A phenylalanine on a helix of the target, an AsnC-family transcriptional regulator from Rubrobacteraceae, lies between the first two helices of an 85-residue minibinder. Every structure and binding outcome here is a computational prediction, and none comes from an assay.

Target: MVTAIVLVTTESERVQEAAQAIIDIEGVTEAYSVTGPYDLVVMVRIEDFEKLADIVPGKIAQVPGVARTETMVAFRCYSNYDLDRVWSLGFEEE

Starting binder: SEVEFLRLARDFLQRLAGKPDGEIPRHRLEFYRQLVGQIERAANRIEAELDQFSPDDRREAEALIARIRVLIVQVREKLRVLIAQ

Structure prediction before any mutation:
């Protein structure tokens, strides 16, 4: 399993349109509108790096309104053994 | 885990190194070049922390990192040639 963080810059006033299209892509788990120099932070979780290339340059970067992407790949996760703590990292609590 | 990351990276690099040049879309070349750099940085950071691994995991990680470095040389040369076209 590969986890990637994709930073997205959109064309003016197309953030919501782009986010809706991005969230429908297989392997995208969530997208956030964020402050800072990017418009969206997109989380991708997939089986391998080849699938990442299918998704990022092949699909996310092709969404109408997406101007630029920058991808970071996670190689270590810091978490507690309790799965409930994963939810406190910015996801819904259950 | 770091070892799982290294296994996936090794497999990807081996497939990319062996892929015929015509099967690599041009719009992916810059993405692959950057991804190879990220894999190298991750391998270097994992290597710096190997004393924290179990003996079995350390041996496997060392072998994977060594293989990854060989593959990175091959893949970088391939990508350099393709990007220059």

That residue, target Phe49, meets binder Phe5, Leu8, Ala9, Phe12 and Leu35. Each mutant is built from and compared with the reference, the best design so far.

## Mutant 1

For binding, is the I24V/R28K/I83M mutant an improvement or a regression?

Prediction: An improvement. On binder helix 2, Lys28 keeps the arginine's packing against target Ala53 and Asp54 and its salt bridge to Asp54, and adds a bridge to Glu50. Binder Tyr32 now packs on Glu50 too. Positions 24 and 83 make no steady target contact before or after, so the lysine is the likeliest cause, though it is not tested alone. All three swaps enter the reference.

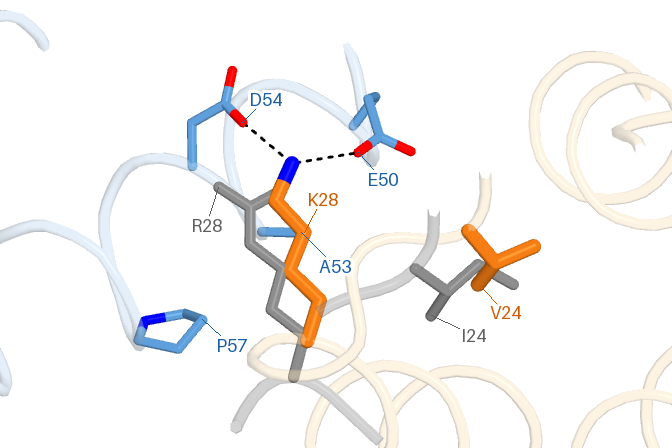
R28K and I24V with target Glu50, Ala53, Asp54 and Pro57; old side chains are gray, new ones orange and target residues blue. Throughout, dashed lines are the polar contacts of just the one model drawn; the text goes by what most predictions agree on, which may be fewer bonds.

## Mutant 2

Does A9I compromise binding?

Prediction: Yes, binding is compromised. On binder helix 1, isoleucine touches target Phe49 as alanine does, but binder Phe5 loses target Ala74. The branched side chain may take up room needed for close packing.

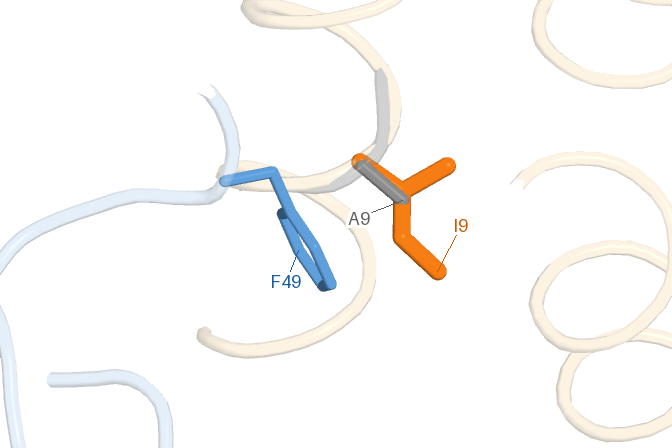
A9I beside target Phe49.

## Mutant 3

Is the E2L/F12V/A42W mutant a poorer binder than the reference?

Prediction: Yes, far poorer. In the reference, binder Glu2 forms a salt bridge with target Arg76, Phe12 rests on target Phe49 and Glu50, and Ala42 meets target Phe75. The mutant cannot be placed reliably on the target, so the lost charge, lost ring and added bulk all remain suspects.

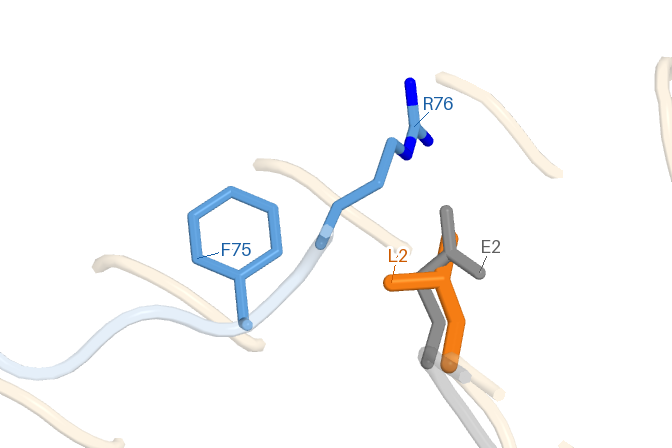
E2L, overlaid on the reference's pose, with target Phe75 and Arg76.

## Mutant 4

How does the F12Y/F31G/R45L mutant bind compared with the reference?

Prediction: Much more weakly. Binder Phe31, on helix 2, covers a largely nonpolar patch of target Leu52, Ala53, Val56, Pro57 and Thr71, whereas glycine only grazes Pro57. Binder Lys28 also loses its packing and its bridge to target Glu50. Tyr12 and Leu45 keep their predecessors' partners, which points to the missing ring without proving it responsible.

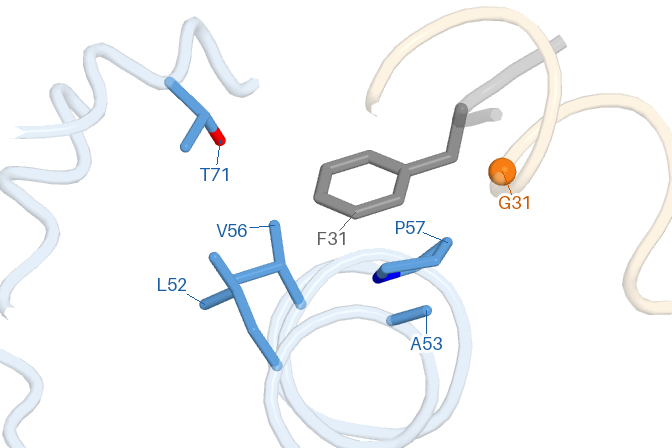
F31G with target Leu52, Ala53, Val56, Pro57 and Thr71.

## Mutant 5

Do F12I, K28I and Q38H together move binding forward or back?

Prediction: Far back. The swaps remove the binder's ring at 12 beside target Phe49, the charge that pairs with target Glu50 and Asp54, and the glutamine that hydrogen-bonds to the backbone of target Thr71 and Val73. No dependable bound structure emerges to tell these effects apart.

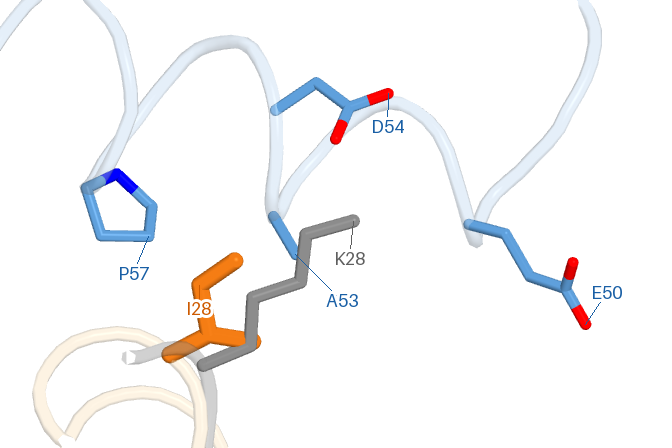
K28I with target Glu50, Ala53, Asp54 and Pro57.

## Mutant 6

Is binding compromised by Q34N, R45M and E49D?

Prediction: No, it is strengthened. Along binder helix 2, Met45 replaces arginine against target Phe75, and the shorter Asp49 preserves the salt bridge to target Arg76. Position 34 has no steady target contact either way, and binder Ile39 loosens from target Phe49. The contacts do not explain the gain, and no single swap can be credited. All three join the reference.

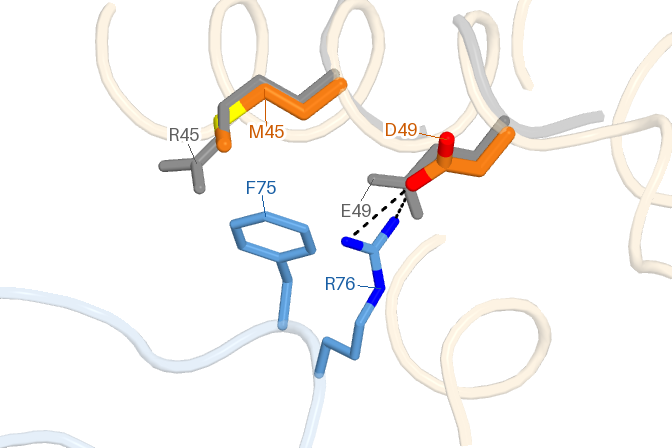
R45M and E49D with target Phe75 and Arg76.

## Mutant 7

Is the F5W/F31H/M45Q mutant a poorer binder?

Prediction: Yes, a poorer one. Binder Trp5 trades packing on target Ala74 for a hydrogen bond to its backbone, while binder Glu4 and Leu8 lose target Met1. His31 loses target Thr71 and puts a polar ring on a greasy patch. Gln45 still meets target Phe75. Either ring swap could plausibly account for the decline.

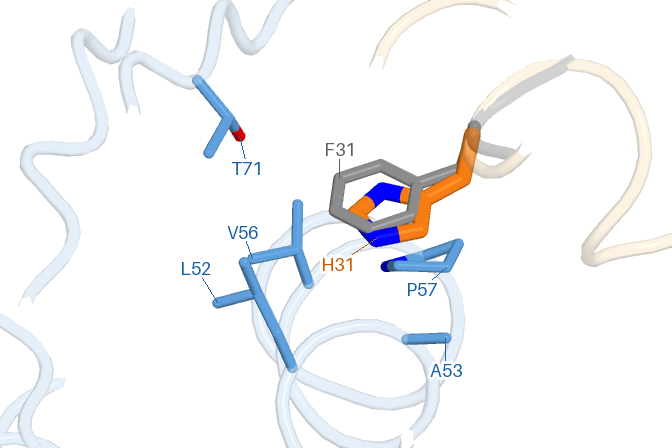
F31H with target Leu52, Ala53, Val56, Pro57 and Thr71.

## Mutant 8

How does the S1Y mutant bind relative to the reference?

Prediction: Far more weakly. Serine at the binder's N-terminus has no steady partner, while tyrosine packs on target Phe75, Arg76 and Cys77. These added contacts leave the drop unexplained, and show that touching more of the target need not help.

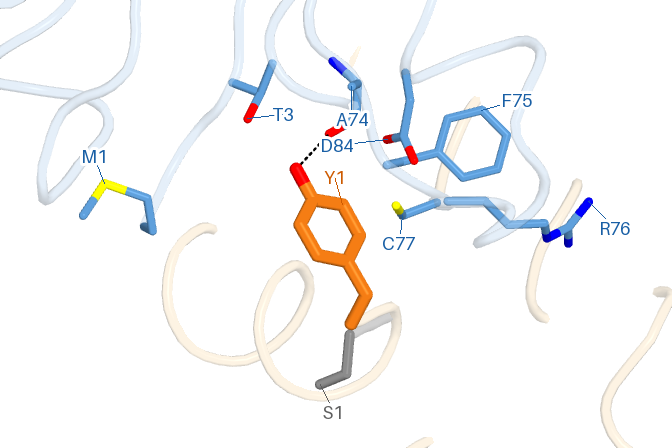
S1Y with target Met1, Thr3, Ala74, Phe75, Arg76, Cys77 and Asp84.

## Mutant 9

In binding terms, is A42H an improvement or a regression?

Prediction: A regression. On binder helix 2, histidine meets target Phe75 as alanine does, but binder Phe5 loses target Ala74. A larger residue here may nudge the target's loop away from helix 1.

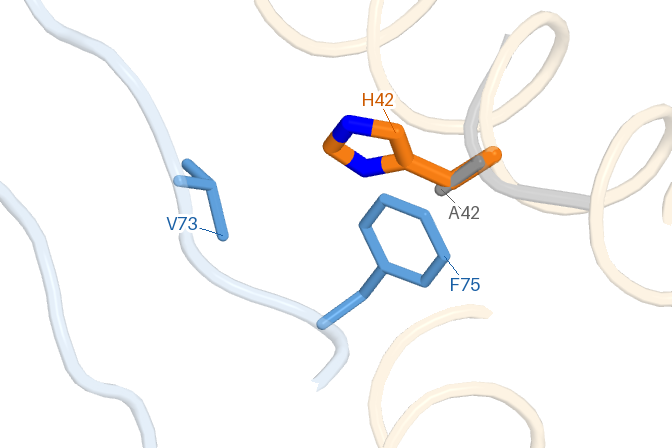
A42H with target Val73 and Phe75.

## Mutant 10

Does A42W on its own compromise binding?

Prediction: It does. Tryptophan reaches target Ala74 as well as Phe75, but the binder gives up Phe5's contact with Ala74, Glu2's packing on Arg76 and Glu4's hydrogen bond to the Met1 backbone. Since polar and nonpolar rings both fare worse than alanine, size is the likely problem.

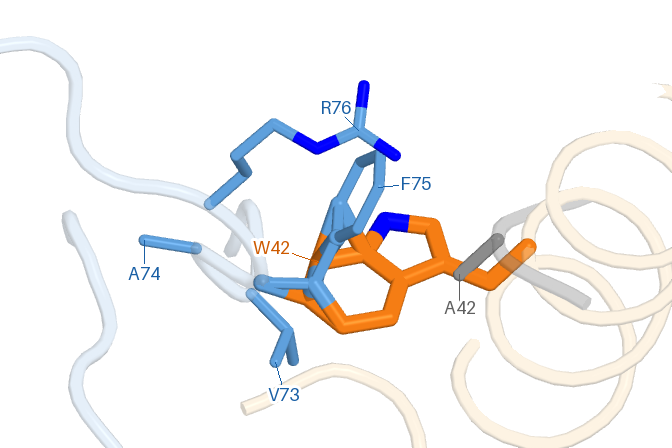
A42W with target Val73, Ala74, Phe75 and Arg76.

## Mutant 11

Does the E4Q/F31V/Y32G mutant bind more poorly than the reference?

Prediction: Yes, much more poorly. Binder Gln4 lacks the glutamate's hydrogen bond to target Met1, and Val31 reaches only Ala53 and Pro57 of its patch. Gly32 forfeits the tyrosine's hydrogen bond to target Glu50 and all its packing, and glycine may also loosen the helix. A new salt bridge from binder Arg15 to Glu50 does not make up for these combined losses.

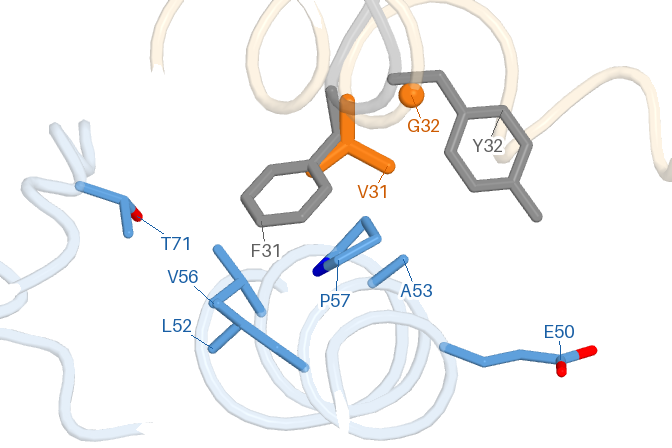
F31V and Y32G with target Glu50, Leu52, Ala53, Val56, Pro57 and Thr71.

## Mutant 12

How does binding compare after E2K, F5A and I39V?

Prediction: It is far weaker. Binder Lys2 sets a positive charge beside target Arg76 in place of a salt bridge. Phe5 spans target Phe49, Val73, Ala74 and Phe75, but alanine merely brushes the two rings. Binder Val39 packs on Phe49, which isoleucine scarcely reaches. Repulsion and lost packing probably both contribute.

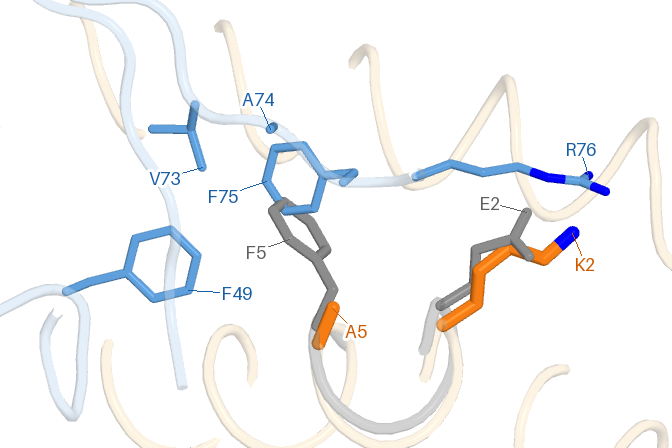
F5A and E2K with target Phe49, Val73, Ala74, Phe75 and Arg76.

## Mutant 13

Is the E2V/F31L/I46W mutant a gain or a loss for binding?

Prediction: A loss. Binder Val2 lets go of target Arg76, and Leu31, though hydrophobic, holds only target Ala53 and Pro57. Binder Trp46 adds Arg76 to the isoleucine's contact with target Phe75, while Phe5 loses target Ala74. The extra packing apparently cannot offset the losses.

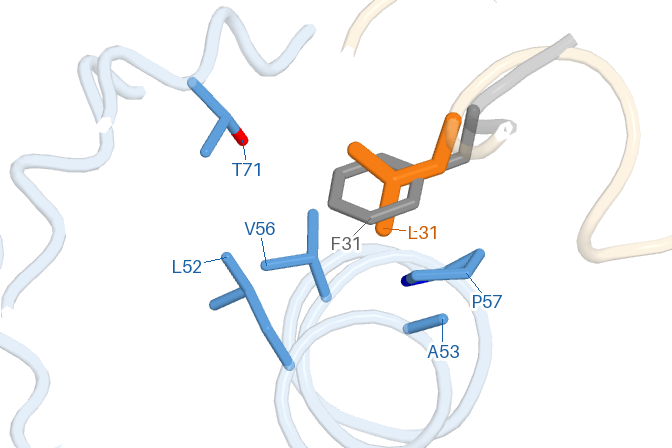
F31L with target Leu52, Ala53, Val56, Pro57 and Thr71.

## Mutant 14

Does M45E compromise binding?

Prediction: No, binding is about the same. Glutamate lies against target Phe75, as arginine, leucine, methionine and glutamine all do at this binder position. The contact probably relies on the side chain's carbon stem more than its tip. The reference keeps Met45.

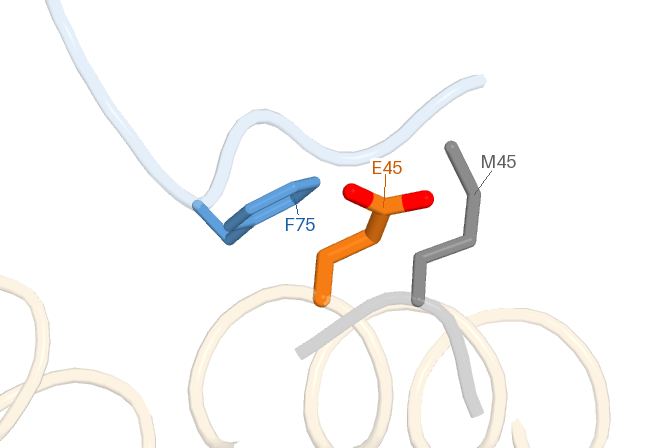
M45E beside target Phe75.

## Mutant 15

Is the F31W mutant a poorer binder of the target?

Prediction: Yes, by a wide margin. Tryptophan touches the same target residues as phenylalanine, yet binder Lys28 stops packing on target Ala53 and Asp54, and binder Phe12 loses target Glu50. The larger ring may prop the surfaces apart.

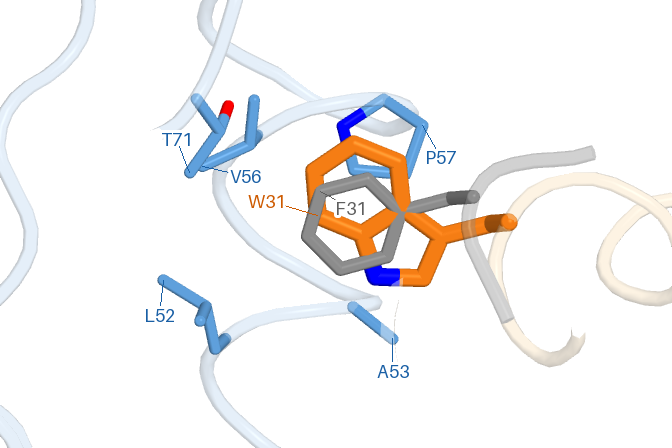
F31W with target Leu52, Ala53, Val56, Pro57 and Thr71.

## Mutant 16

How does the H27Y mutant bind compared with the reference?

Prediction: More tightly. Near the start of binder helix 2, histidine hardly reaches target Pro57, while tyrosine packs on both Pro57 and Gly58. Aromatic rings sit well against proline, and glycine leaves room, so tyrosine probably extends the interface without disturbing it. The swap is kept.

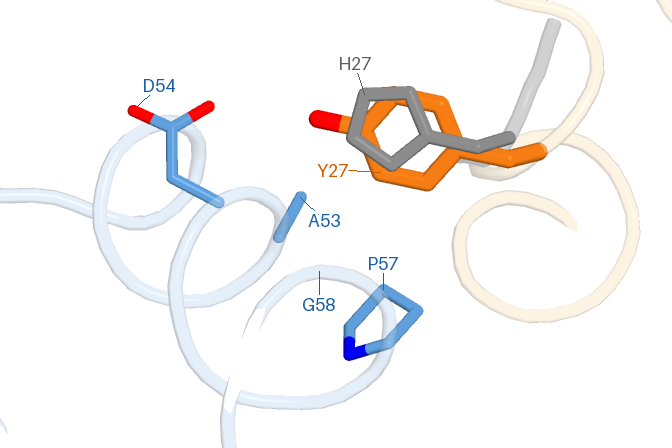
H27Y with target Ala53, Asp54, Pro57 and Gly58.

## What the target wants

Mutant 16 is the best design, carrying I24V, H27Y, R28K, Q34N, R45M, E49D and I83M. It is predicted to bind far better than the starting design, with a confidently modelled interface.

Final binder: SEVEFLRLARDFLQRLAGKPDGEVPRYKLEFYRNLVGQIERAANMIEADLDQFSPDDRREAEALIARIRVLIVQVREKLRVLMAQ

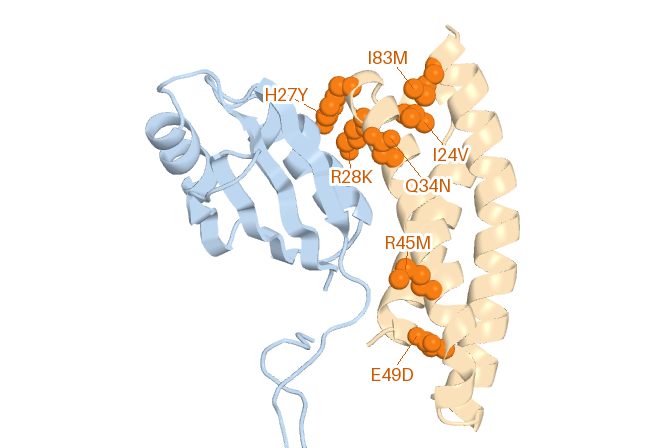
The final complex, with the target pale blue, the binder pale orange and side chains that differ from the start as orange spheres.

The predictions favor a hydrophobic core of closely fitted side chains. Binder Phe5, Leu8, Phe12 and Leu35 surround target Phe49, Phe31 fills the patch around target Leu52 and Val56, and Tyr27 covers target Pro57 and Gly58. Alanine is preferred at binder positions 9 and 42, while position 45 accepts methionine or glutamate against target Phe75.

Around that core, the favored designs match the target's charges, with acidic binder residues at 2 and 49 for target Arg76 and lysine at 28 for target Glu50 and Asp54. They also keep the hydrogen bonds of binder Glu4, Tyr32 and Gln38. These polar preferences, like those for Phe5 and Phe12, rest on combined swaps, and Leu8 and Leu35 are untested.

The predictions argue against bulk at binder positions 9 and 42, tyrosine at 1 and tryptophan at 31. With less certainty, they also disfavor a smaller or polar residue at 31 and a positive charge at 2, beside target Arg76.